Fitting an antibody to the strands and loops of a cupin

A surface that mixes leucines with threonines, glutamines and exposed backbone poses an awkward chemical problem. A binder has to cover the greasy parts while finding partners for the polar groups it takes away from water. The surface here belonged to a cupin domain-containing protein from Prochlorococcus, and the binder was an antibody Fv. All structures and binding outcomes below were model predictions, and experiments might show something different.

Target sequence: MQSTKQWDGNFLPHYPTSNAEITVLRITIPAGVNLPLHTHPVISAGVILQGTLQLTLQDGTTRLFNQGAALIETVNTVHTGKSLGPKDTVVLVFCAGSKHLPTTVQVKTQAL

Starting antibody: VH: QVQLQESGPGLVKPSETLSLTCTVSGFSVSKRELHWVRQAPGKGLEWLGVIIAPEYTQYNTPFTSRLTISVDTSKNQFSLKLSSVTAADTAVYYCARATFYGFNHWGQGTLVTVSS VL: EIVLTQSPDFQSVTPKEKVTITCRASQSVGTNLHWYQQKPDQSPKLLIKHASSLESGIPSRFSGSGSGTDFTLTINSLEAEDAATYYCQQYYLTPPTFGQGTKLEIK

The prefixes H: and L: mark the antibody's heavy and light chains, and unprefixed residues belong to the target. Numbering is sequential along each chain. Each candidate was compared with the working design, the best one up to that point.

Adding H:F100->V to the binder was predicted to make little difference to binding. In CDR-H3, the phenylalanine had rested against target L37, T56, L57, Q58, V78, H79 and T80. The smaller valine kept L37, T56, Q58 and T80, while neighboring H:Y101 lost its hydrogen bond to T80. The ring's extra reach seemed dispensable, but a tie left the working design unchanged.

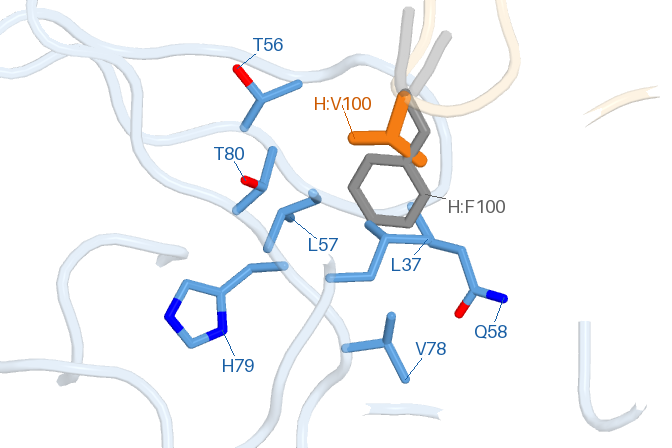
H:F100->V, with the old side chain in gray, the new one in orange, and target residues including L37, T56 and T80 in blue. Each close-up shows one of several predicted models, with close polar atoms joined by dashes; the description keeps to bonds found in a majority of the models.

H:R32->L against the working design was a predicted tie. This CDR-H1 arginine had lain along G60 and T61 and hydrogen-bonded to T61. Leucine only grazed G60 and T62, but H:F27 and H:K31 picked up contact with T61, which may have offset the loss.

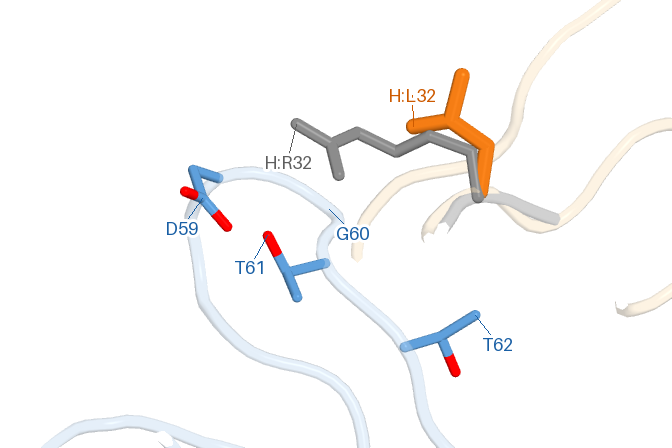
H:R32->L beside target D59, G60, T61 and T62.

Computed binding for H:F100->Y was essentially unaltered. Tyrosine added only a hydroxyl, yet of the phenylalanine's partners it retained just L37, and L:S53 lost its hydrogen bond to the L112 backbone. The contacts did not explain why these losses cost so little.

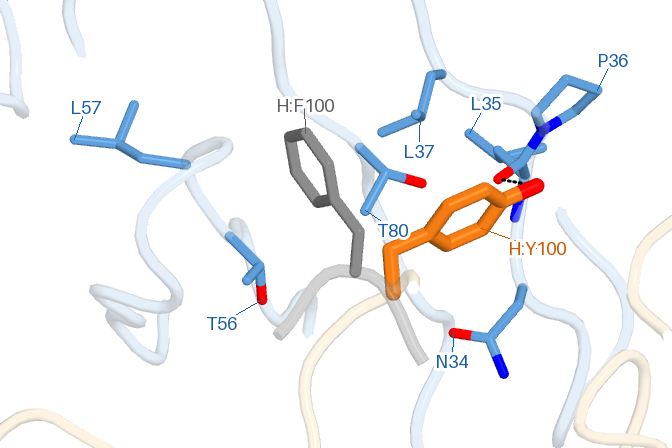
H:F100->Y with target N34, L37, T56 and T80.

The binder with H:F100->P was predicted to outbind the working design, and the mutation was kept. Proline sat against L37, T56, L57, Q58 and T80. Next door, H:Y101 traded its packing against N34 and T80 for L37 and Q58, and its hydrogen bond to T80 for one to Q58. Since the similarly small valine had only tied, proline's restricted backbone probably mattered, perhaps by shaping the loop and repositioning the tyrosine.

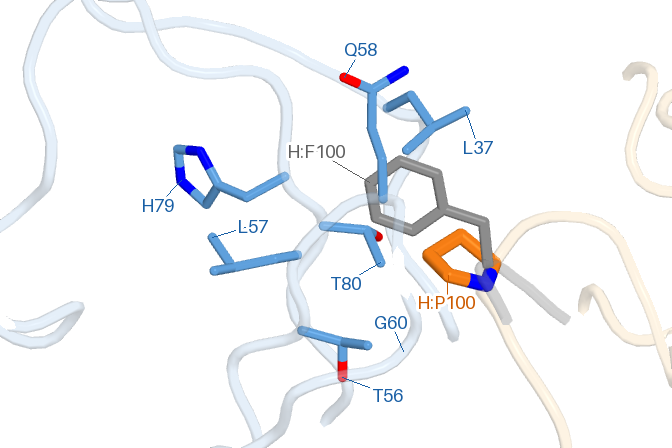
H:F100->P among target L37, T56, L57, Q58 and T80.

H:R32->H, compared with the new working design, produced tighter modelled binding and was carried forward. Arginine had by now been touching G60 and hydrogen-bonding to T61. Histidine gave up that bond and lay against both residues. A compact, flat ring may have suited this stretch, where glycine leaves the backbone open to close approach.

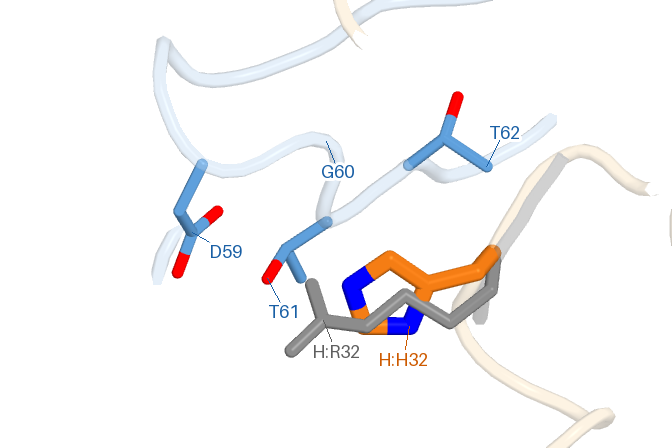
H:R32->H next to target G60 and T61.

The model's output for H:H32->Y was impaired binding. Tyrosine met G60 and T61 just as histidine had, so the contacts offered no explanation. The longer ring may have been harder to accommodate, and histidine stayed.

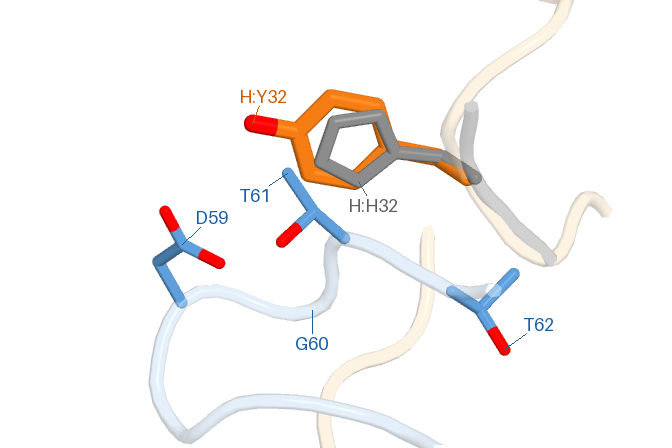
H:H32->Y alongside the target stretch from D59 to T62.

Introducing H:P100->L was expected to weaken binding. Leucine kept all of proline's partners and also reached H79, although H:T99 lost touch with D59. This fitted the idea that loop shape mattered more here than additional hydrophobic contact.

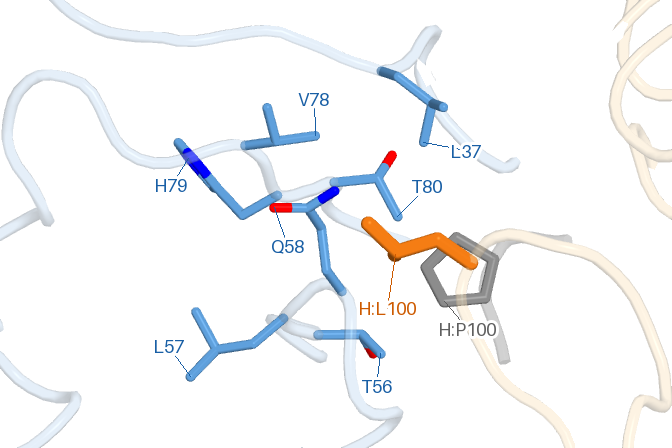
H:P100->L with target L37, T56, Q58, H79 and T80.

Between L:Y91->D and the working design, the predicted advantage went to the working design. This CDR-L3 position kept its backbone hydrogen bond to N34 but lost the bond to K82, and L:H50 came away from L37. Aspartate might look like a natural partner for lysine, but no salt bridge appeared, possibly because it was too short.

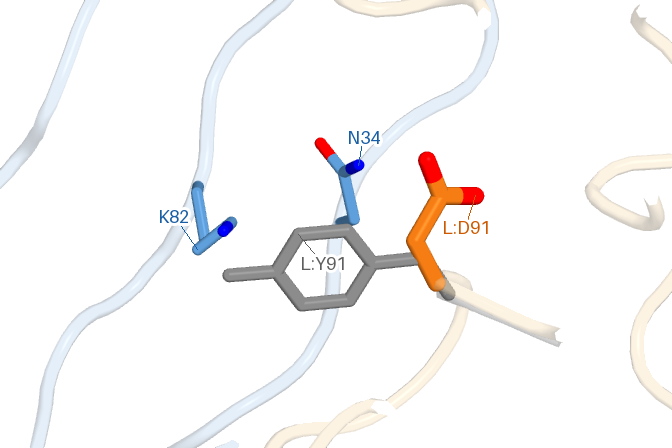
L:Y91->D near target N34 and K82.

For H:K31->T, the computation gave weaker binding. Both residues made the same backbone-to-backbone hydrogen bond from CDR-H1 to T62, and the only contact lost was in the other chain, between L:L93 and G32. Nothing local accounted for the result.

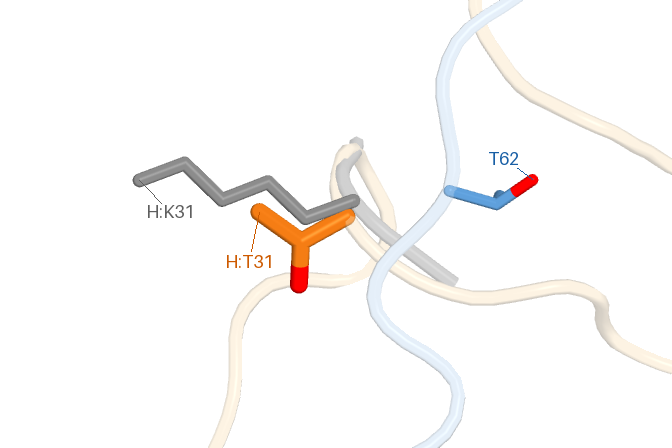
H:K31->T opposite target T62.

The binder carrying L:T94->S outbound the working design in the prediction and took its place. The CDR-L3 threonine had hydrogen-bonded to K82 in the starting complex, but by this stage it had only a backbone-to-backbone bond with G32. Serine preserved that bond, nestled against G32 and regained K82. Shedding a methyl group plausibly let the loop sit closer and freed the hydroxyl to face the lysine.

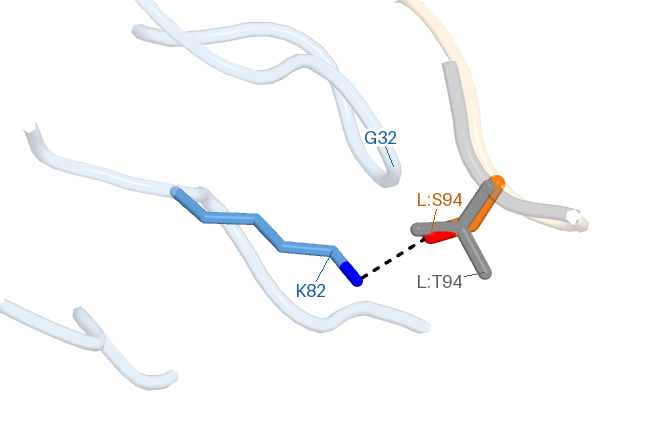
L:T94->S with target G32 and K82.

Relative to that design, H:E33->S produced looser predicted binding. The CDR-H1 glutamate had hydrogen-bonded to Q54, whereas serine merely brushed Q54 and T62. Being polar was apparently not enough without the length to reach the glutamine.

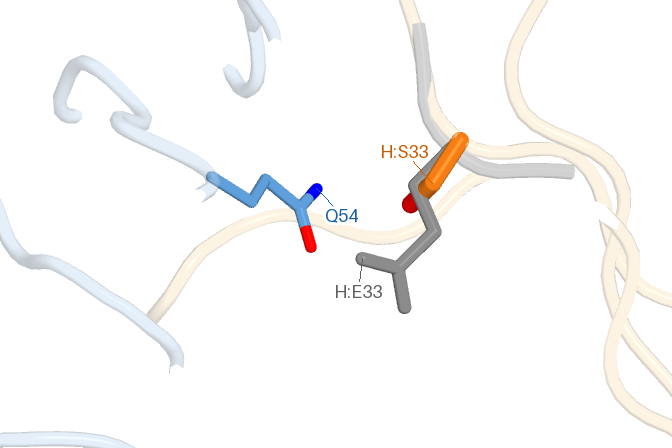
H:E33->S facing target Q54.

The model returned about the same binding for H:R97->H. At the base of CDR-H3, arginine had made only glancing contact with D59, and histidine was similarly marginal against D59 and G60. H:H32 gained a hydrogen bond to the G60 backbone without evident benefit, so arginine remained.

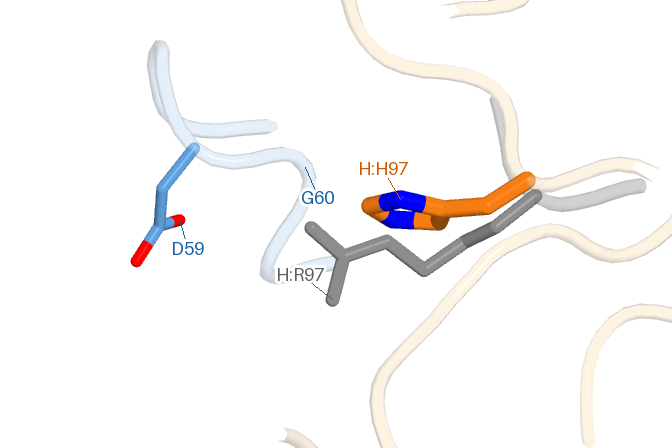
H:R97->H near target D59 and G60.

Adding H:E33->V was predicted to make binding far weaker. Valine leaned on T62 but could not hydrogen-bond to Q54. In the light chain, L:Y91 lost its bond to K82 and L:S94 its snug fit against G32. Serine had also given up the Q54 bond, so the heavier penalty may have come from placing a branched, nonpolar group in a polar spot and disturbing the wider interface.

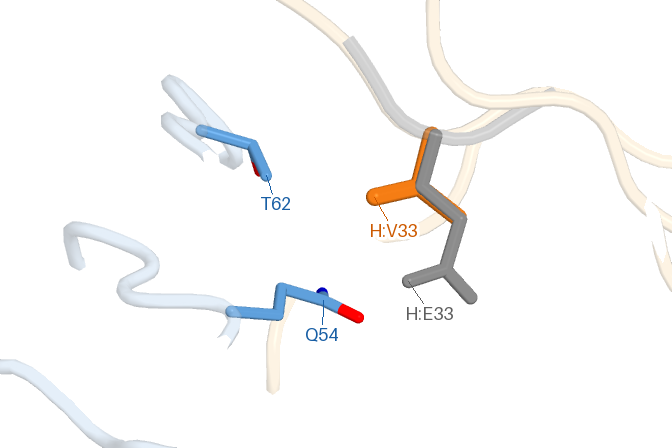
H:E33->V with target Q54 and T62.

L:L93->H versus the working design came out even in the model. The CDR-L3 leucine had covered G32 and V33. Histidine kept G32, let go of V33 and hydrogen-bonded to the A31 backbone. This looked like a fair exchange of nonpolar for polar contact, and leucine was retained.

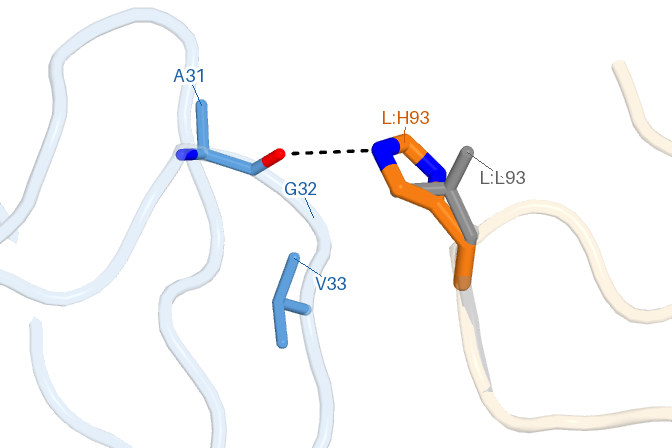
L:L93->H beside target A31, G32 and V33.

Computed binding for H:Y101->W was weaker. Tryptophan touched L37, Q58 and L112, as the CDR-H3 tyrosine had, but its hydrogen bond went to the backbone of Q58 instead of the side chain. The tyrosine's bonding geometry or its smaller size may have been the better match.

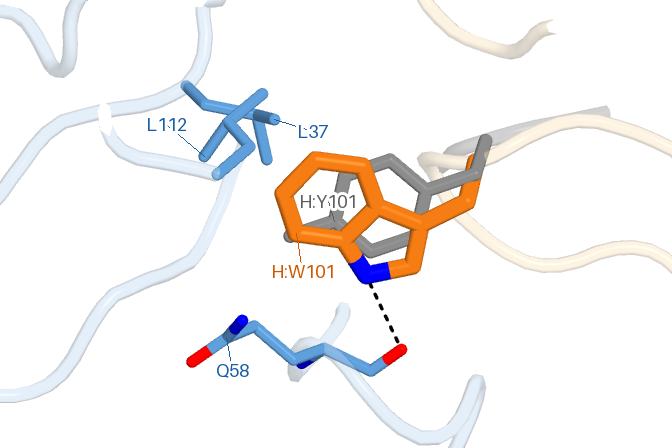
H:Y101->W among target L37, Q58 and L112.

The binder with L:Y91->L was predicted to match the working design and was not adopted. Like aspartate, leucine kept the backbone bond to N34 and lost the bond to K82. That loss alone was therefore unlikely to explain aspartate's penalty, which more probably reflected its charge or its lack of hydrophobic bulk.

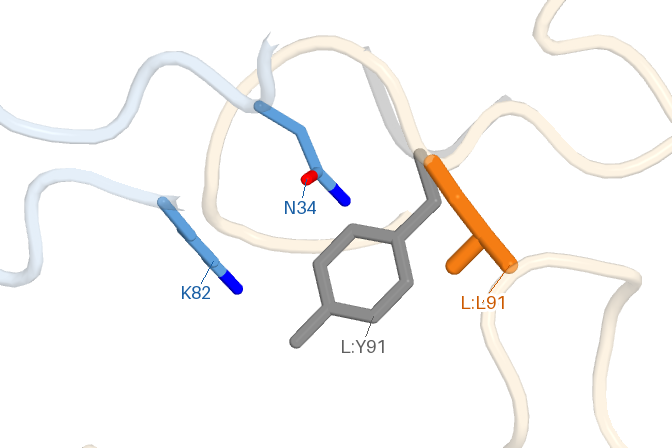
L:Y91->L near target N34 and K82.

H:P100->H, set against the working design, produced far looser modelled binding. Histidine held on to L37, T56, Q58 and T80 and added a hydrogen bond to the Q58 backbone. However, it lost L57, and H:Y101 lost both its packing and its hydrogen bond with Q58. Replacing proline seemed to have undone the arrangement of the neighboring tyrosine.

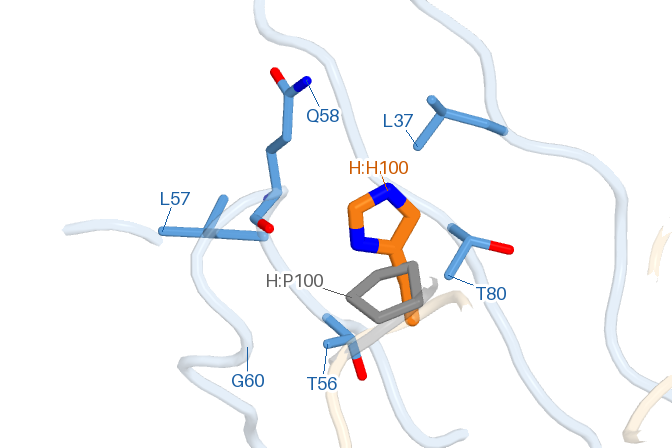
H:P100->H with target L37, T56, L57, Q58 and T80.

The best design of the series combined H:F100->P, H:R32->H and L:T94->S. Its predicted binding was far better than that of the starting antibody, and its interface was modelled with confidence.

Final sequence: VH: QVQLQESGPGLVKPSETLSLTCTVSGFSVSKHELHWVRQAPGKGLEWLGVIIAPEYTQYNTPFTSRLTISVDTSKNQFSLKLSSVTAADTAVYYCARATPYGFNHWGQGTLVTVSS VL: EIVLTQSPDFQSVTPKEKVTITCRASQSVGTNLHWYQQKPDQSPKLLIKHASSLESGIPSRFSGSGSGTDFTLTINSLEAEDAATYYCQQYYLSPPTFGQGTKLEIK

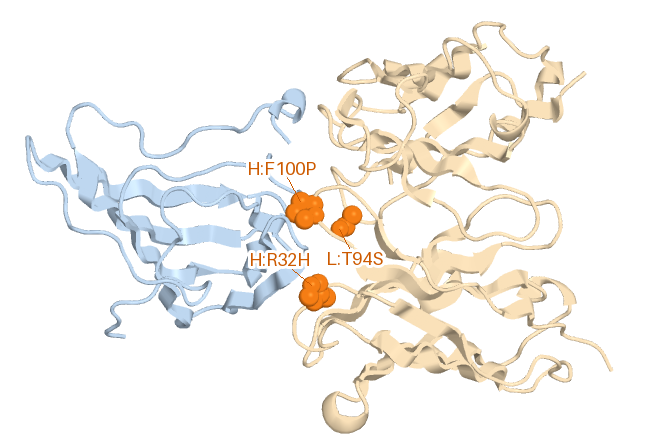
The whole final complex, with the target in pale blue, the binder in pale orange, and side chains that differ from the start as orange spheres.

Taken together, the predictions favored a compact, constrained CDR-H3 over the patch around L37 and Q58, with proline at H:100 and a tyrosine at H:101 bonding to Q58. In CDR-H1, they favored a small ring at H:32 against G60 and T61, a glutamate at H:33 long enough to reach Q54, and lysine over threonine at H:31, whose backbone paired with T62. In CDR-L3, backbone hydrogen bonds held G32 and N34, and a small hydroxyl side chain at L:94 reached K82. There was more latitude at L:91, which accepted tyrosine or leucine, and at L:93 and H:97, which both tolerated histidine.

The changes to avoid, according to the predictions, were above all valine at H:33 and histidine in place of H:P100. Serine at H:33, leucine at H:100, larger rings at H:32 or H:101, and aspartate at L:91 were also disfavored. An extra contact or hydrogen bond was no guarantee of tighter predicted binding, and each side chain was best judged together with its effect on its neighbors.